# A nanobody on the strands and loops of TilS

The surface covered by this nanobody is a patch of strands, bordered by loops and short helices, on the tRNA lysidine(34) synthetase TilS from Staphylococcus. All structures here are computed, and every effect on binding is a prediction, not a measurement.

Target sequence: AYDKLIIMAKSEMDQYILNCICIRKPGTYEFNDYQIDIHPDLPQHLYPLTVRVRQNGDVFKLNGQKGHKKVSRLFIDKKVTLAERQRIPLIINQENAVLAIGDLYVKENFKEFILISNNGDEL

Starting nanobody: QVQLQESGGGLVQPGGSLRLSCAASGSNFSDAALGWYRQPPGKQREWVATINSRGKIKYADSVKGRFAISRDNAKNTVYLQMNDLKPEDTAVYYCNAFVDSSTSWGQGTQVTVSS

Modelled complex:
Amino acid sequence: AYDKLIIMAKSEMDQYILNCICIRKPGTYEFNDYQIDIHPDLPQHLYPLTVRVRQNGDVFKLNGQKGHKKVSRLFIDKKVTLAERQRIPLIINQENAVLAIGDLYVKENFKEFILISNNGDEL
Amino acid sequence: QVQLQESGGGLVQPGGSLRLSCAASGSNFSDAALGWYRQPPGKQREWVATINSRGKIKYADSVKGRFAISRDNAKNTVYLQMNDLKPEDTAVYYCNAFVDSSTSWGQGTQVTVSS
Repeated sequence: AYDKLIIMAKSEMDQYILNCICIRKPGTYEFNDYQIDIHPDLPQHLYPLTVRVRQNGDVFKLNGQKGHKKVSRLFIDKKVTLAERQRIPLIINQENAVLAIGDLYVKENFKEFILISNNGDEL
Repeated sequence: QVQLQESGGGLVQPGGSLRLSCAASGSNFSDAALGWYRQPPGKQREWVATINSRGKIKYADSVKGRFAISRDNAKNTVYLQMNDLKPEDTAVYYCNAFVDSSTSWGQGTQVTVSS
């Protein structure tokens, strides 16, 4: 029993490192117990989008001001557990810019197109 | 295709309230993400609010605290309660529904806020 759990945990960690999905069209997607809704009005030239977990050095642009913030700092500020940090989806554009971080952040011009919700949350 | 029909628009004084309804016909309403948009006179359509299939809600900053979106899956209806209305809320309001790649728009209902 414990051997099976250990193997699954390692496999899940490896999958998180390699786990990404490519969004090429609007719709509803699942990632690590999150639901991602991409509205059909998202301009076509912005596809494809990449969904992945955080990588070291990821930054995002602060809404309404100049400057960037590390995703790790956002997780600290929002008291995100280490386990949750390995599951939260980031949505990345073709230029490697962060458009969304789970249900914690959506870039200003994308708020109407991208909605991310945690399937485990009370509704 | 899913058809959407808005209702509840009208003329109201500043500070007043209106409740918009959008009735859907067709399957998959409970799976849909639902939204309200508006088009002010002479301007582009702008997003107002979204409620997804799991009930997660987002609002545009200009309406947060004044508007409330809700859904009733048993009645295939999405609502927009609009409180403390201002002249800048004057617009044609459209509801929107999408499931996967398929989307539907209503014909719109006019809301006019005038002193």

Numbering is sequential along each chain, not an antibody scheme. Mutated residues belong to the binder, and the partners they touch belong to the target. Each mutant is made from the running best, initially the starting nanobody, and compared with it.

## CDR2 and CDR3 across the patch

The first mutant is N52T/R54Q/K56R/T103V. Asn52 hydrogen-bonds to Asp37 and Ser117, Arg54 lies against Gln35 and bonds to Asn119, Lys56 rests on Leu115 and Ser117, and Thr103 on Pro40. Predicted binding is greatly reduced. No reliable pose emerges, and the blame cannot be divided among the mutations.

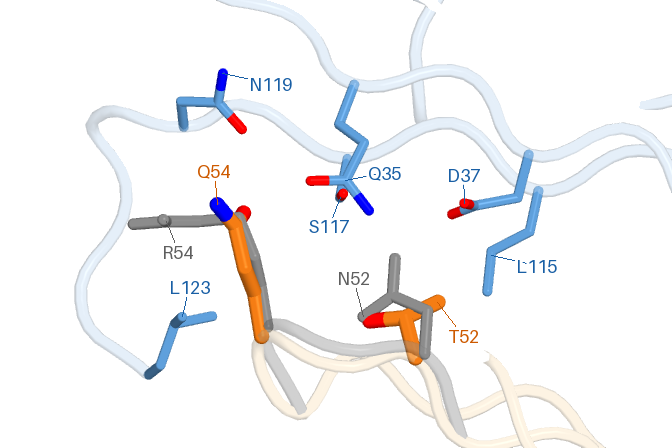
R54Q and N52T overlaid on the earlier pose near Gln35, Asp37, Ser117 and Asn119, with old side chains gray, new ones orange and target residues blue. These views use one predicted model apiece and draw its polar contacts as dashes; the text counts only contacts that most of the models share.

R54I/N96G/F98L/D100S pairs another replacement of Arg54 with changes in CDR3. There Asn96 bonds to His39, Phe98 covers Ile38, His39 and Pro40, and Asp100 makes a backbone-to-backbone bond with Gly27. The result is a large predicted loss, with no dependable placement. Removing polar groups and an aromatic ring together may cost too much.

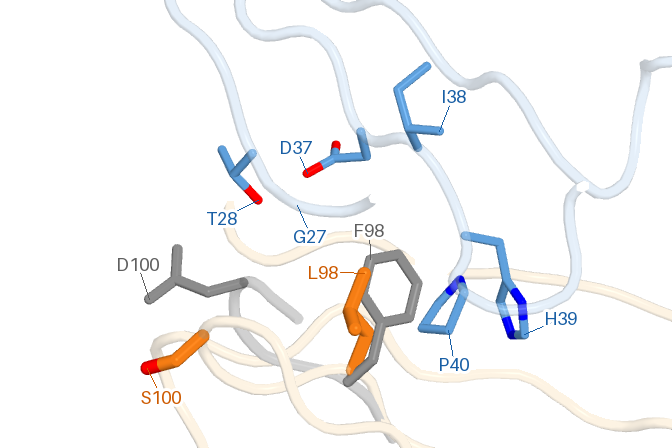
F98L and D100S overlaid on the earlier pose beside Gly27, Ile38, His39 and Pro40.

N52D alters only the asparagine that bonds to Asp37 and Ser117 and touches Leu115. It is expected to hurt badly, and the pose becomes uncertain. Aspartate keeps the shape but cannot donate a hydrogen bond, and its charge probably repels the target's Asp37.

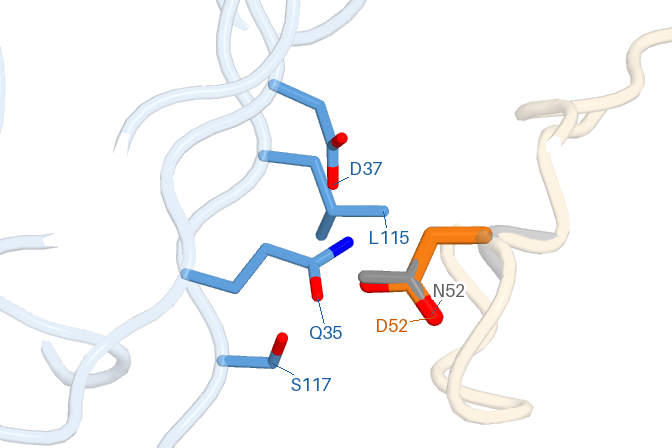
N52D overlaid on the earlier pose near Asp37, Leu115 and Ser117.

R54K/N96W/D100L/S101N changes residues bonded to Asn119, His39 and the backbones of Gly27 and Pro26, respectively. Predicted binding falls steeply. Without a trustworthy pose, the cause stays unresolved.

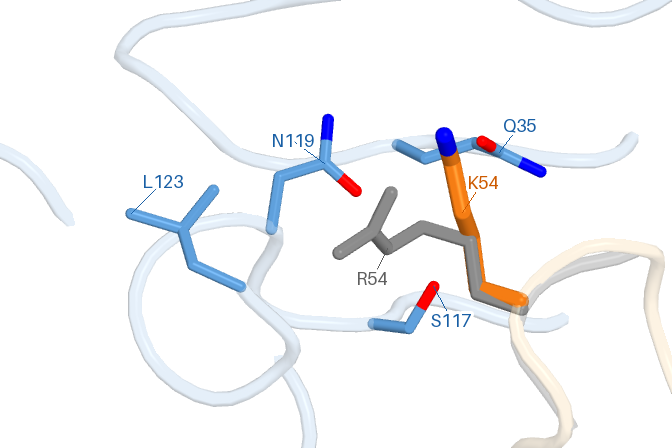
R54K with Gln35, Ser117 and Asn119.

## CDR2 along the strands

R54F replaces just the arginine lying against Gln35 and Asn119. A large predicted loss follows, and the binder finds no settled position. This polar edge may prefer arginine's flexible, charged side chain to a rigid ring.

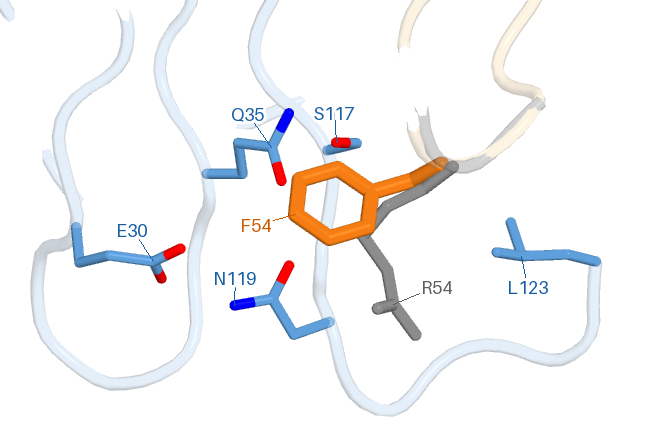
R54F overlaid on the earlier pose near Gln35, Ser117 and Asn119.

Next door, S53L replaces a serine that hydrogen-bonds to Gln35. Predicted binding is much reduced, with no convincing pose. Leucine lacks the hydroxyl and may be too bulky for the site.

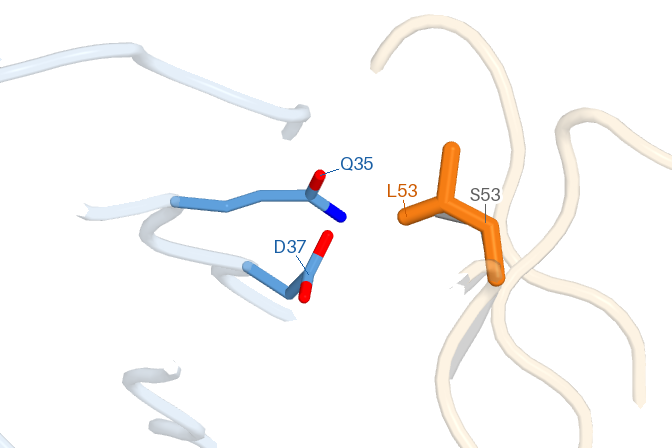
S53L overlaid on the earlier pose beside Gln35 and Asp37.

In S30G/K58N/D100G/T103L, Ser30 has no steady partner, Lys58 rests on Leu115, Asp100 bonds to Gly27, and Thr103 touches Pro40. The combination is expected to hurt greatly. It cannot be placed reliably, and no individual mutation can be faulted.

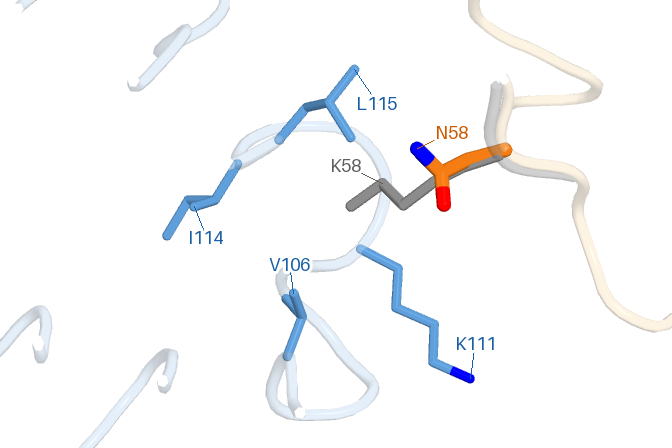
K58N overlaid on the earlier pose near Lys111, Ile114 and Leu115.

K58N alone changes only the lysine resting on Leu115. It brings a large predicted gain and becomes the running best. Asn58 hydrogen-bonds to the backbone of Lys111 and Ile114, which its short amide probably suits, and a positive charge near the target's Lys111 is gone. The binder's Thr50 now meets Leu115, while its Arg45 loses a salt bridge to Asp41. The previous mutant's loss therefore seems to involve its other mutations.

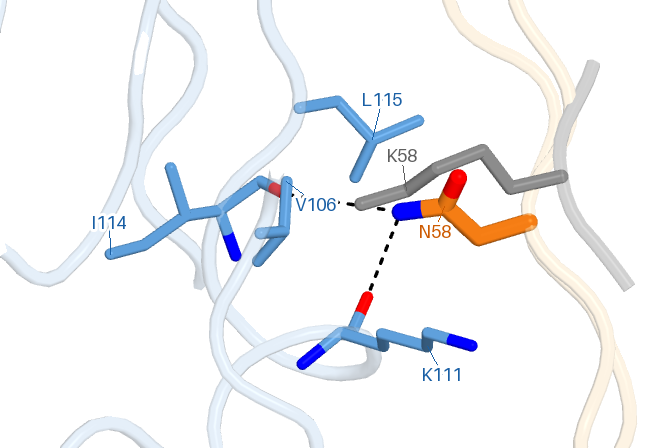
K58N with Val106, Lys111, Ile114 and Leu115.

S53H revisits the serine bonded to Gln35. The predicted loss is large. Histidine keeps a hydrogen bond to Gln35 and adds packing against it, so the contacts do not explain the outcome. Together with leucine, it suggests that this position prefers a small residue.

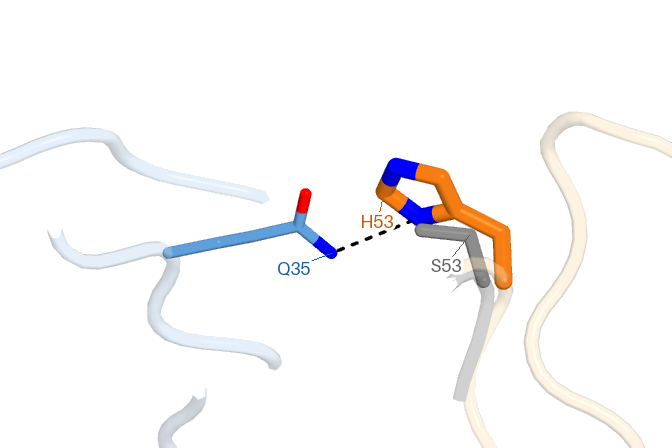
S53H beside Gln35.

## CDR3 and the proline loops

F98W enlarges the ring that covers Ile38, His39 and Pro40. Predicted binding is improved, and Trp98 joins Asn58 in the running best. The indole lies on His39 and Pro40, whose rings plausibly favor its broader face. Elsewhere, the binder's Tyr37 gains packing against Glu112.

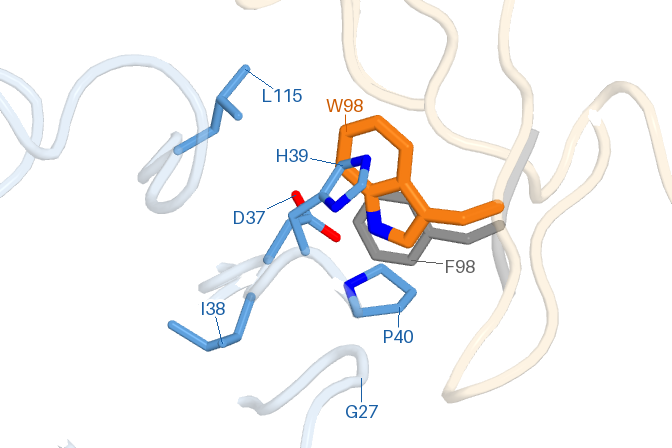
F98W with Ile38, His39 and Pro40.

W98K exchanges that indole on His39 and Pro40 for a charged chain. It is expected to hurt severely, and no credible pose remains. Lysine presumably cannot supply the flat packing surface that both phenylalanine and tryptophan offer.

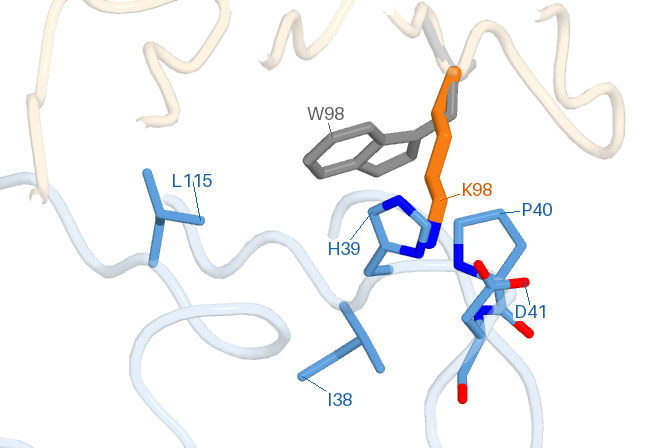
W98K overlaid on the earlier pose near His39, Pro40 and Asp41.

D100G removes a side chain from a residue that now only grazes Pro26, Gly27, Thr28 and Pro40. Predicted binding is essentially unchanged, and the mutation is not adopted. Glycine skims much the same surface, so the aspartate seems to contribute little. The binder's Arg54 loses a hydrogen bond to Asn119 at no evident cost.

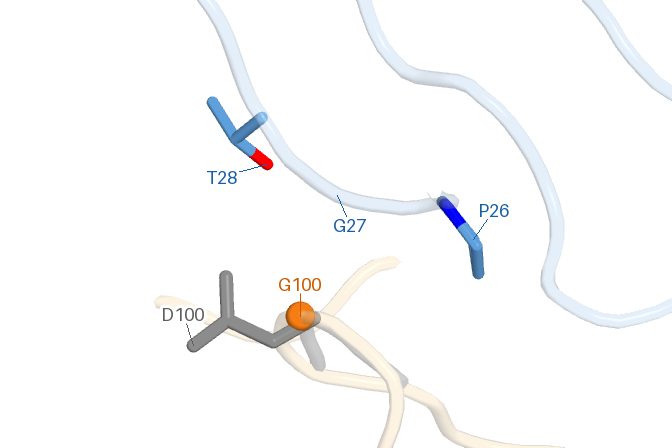
D100G beside Pro26, Gly27 and Thr28.

## Both sides of the patch

N52H/R54S/W98H/D100L changes the partners of Asp37 and Ser117, of Asn119, and of His39 and Pro40, along with the loosely held Asp100. Predicted binding drops sharply, leaving no reliable pose. Disturbing both loops' main contacts at once is a likely cause.

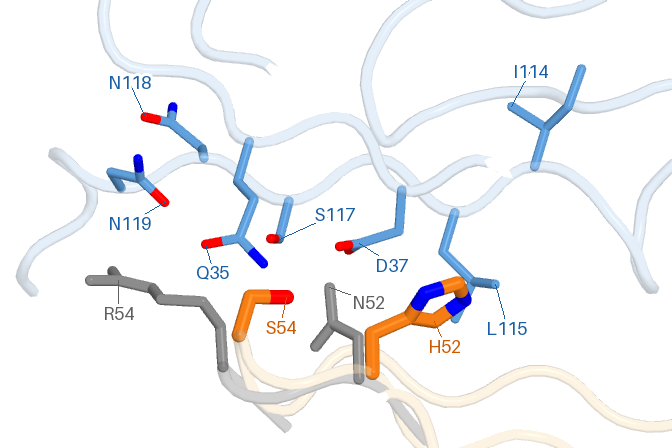
N52H and R54S overlaid on the earlier pose near Asp37, Ser117 and Asn119.

S101E replaces a serine that now just brushes Pro26 and Pro40. It makes no appreciable predicted difference, and the running best stands. Glu101 settles against Pro26, and the binder's Trp98 picks up Asp37 and Ile38, so added contacts need not bring a gain.

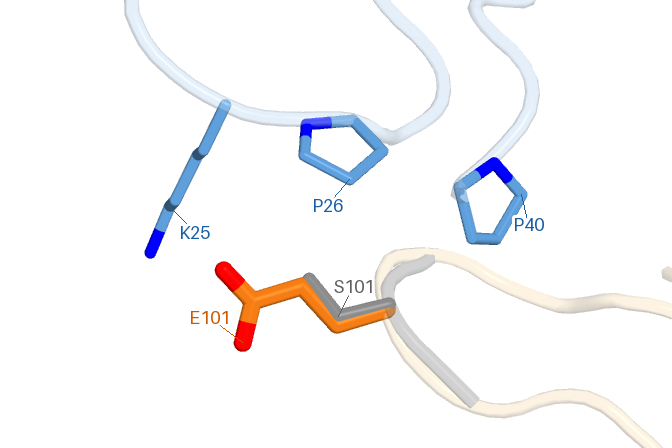
S101E with Lys25, Pro26 and Pro40.

In A32L/V99L/D100G/T103N, Ala32 and Val99 have no steady partners, Asp100 skims the Pro26 loop, and Thr103 grazes Pro40. This is a predicted gain, and all four mutations are carried forward. Asn103 lies on Pro40 and hydrogen-bonds to Asp41, while neither leucine makes a lasting target contact. The new bond is a plausible reason, but Asn103 is never tested alone, and the leucines could shape the loops.

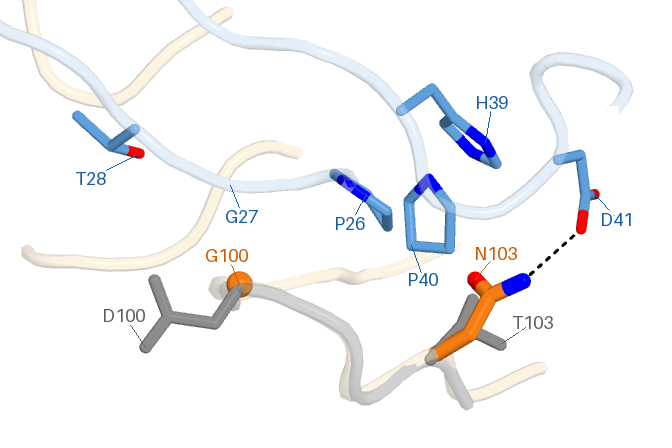
D100G and T103N with Pro26, Gly27, Pro40 and Asp41.

R54Y/K56Y/N58G/Y59E reworks CDR2. Arg54 touches Ser117 and bonds to Asn119, Lys56 bonds to the backbone of the target's Asp103, Asn58 holds the backbone of Lys111 and Ile114, and Tyr59 brushes Lys111. Predicted binding is reduced. Tyr54 rests on Gln35 and Asn119, and Tyr56 bonds to the Asn118 backbone, but Gly58 only grazes Leu115 and Glu59 has no steady partner. The binder's Tyr37 also lets go of Glu112. Losing the Asn58 bonds may contribute, though the mutations cannot be separated.

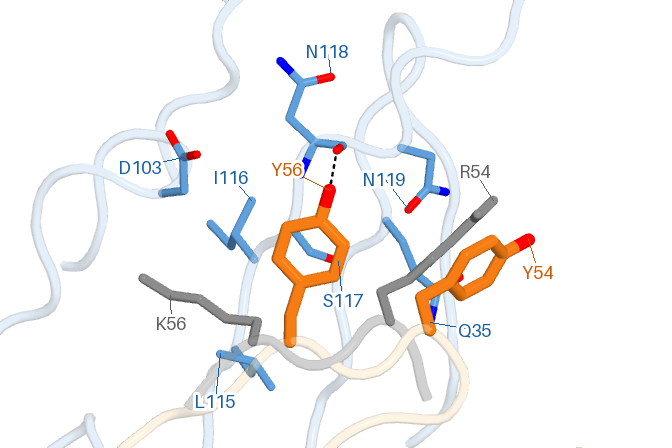
R54Y and K56Y with Gln35, Ser117, Asn118 and Asn119.

## What the surface favors

The best design overall carries A32L/K58N/F98W/V99L/D100G/T103N, with a confidently modelled interface and a large predicted gain over the start.

Final nanobody: QVQLQESGGGLVQPGGSLRLSCAASGSNFSDLALGWYRQPPGKQREWVATINSRGKINYADSVKGRFAISRDNAKNTVYLQMNDLKPEDTAVYYCNAWLGSSNSWGQGTQVTVSS

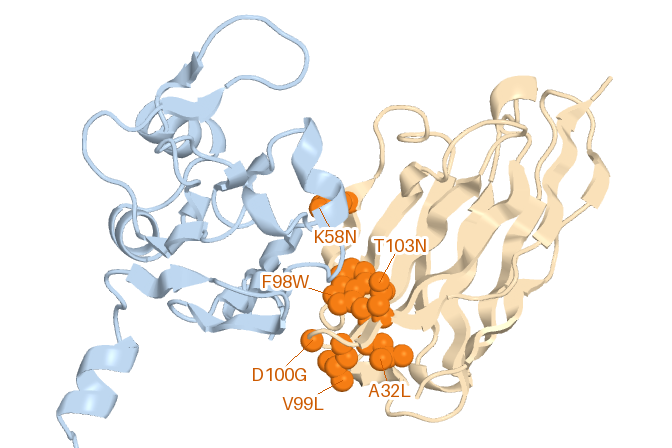
The whole final complex, with the target pale blue, the binder pale orange and side chains that differ from the start as orange spheres.

Along the strands, the predictions favor polar CDR2 side chains: Asn52 facing the target's Asp37 and Ser117, a small Ser53 at Gln35, Arg54 beside Asn119, and a short amide at 58 for the backbone of Lys111 and Ile114. In CDR3 they favor a broad aromatic at 98 over His39 and Pro40 and, less certainly, an amide at 103 reaching Asp41. The binder's Tyr37, Trp47 and Asp61 complete the modelled interface around His39, Lys111 and Glu112, although they are never varied.

Positions 100 and 101 appear more tolerant. The predictions argue against an acid at 52, bulk at 53, phenylalanine at 54 and lysine at 98, and against replacing several established contacts at once.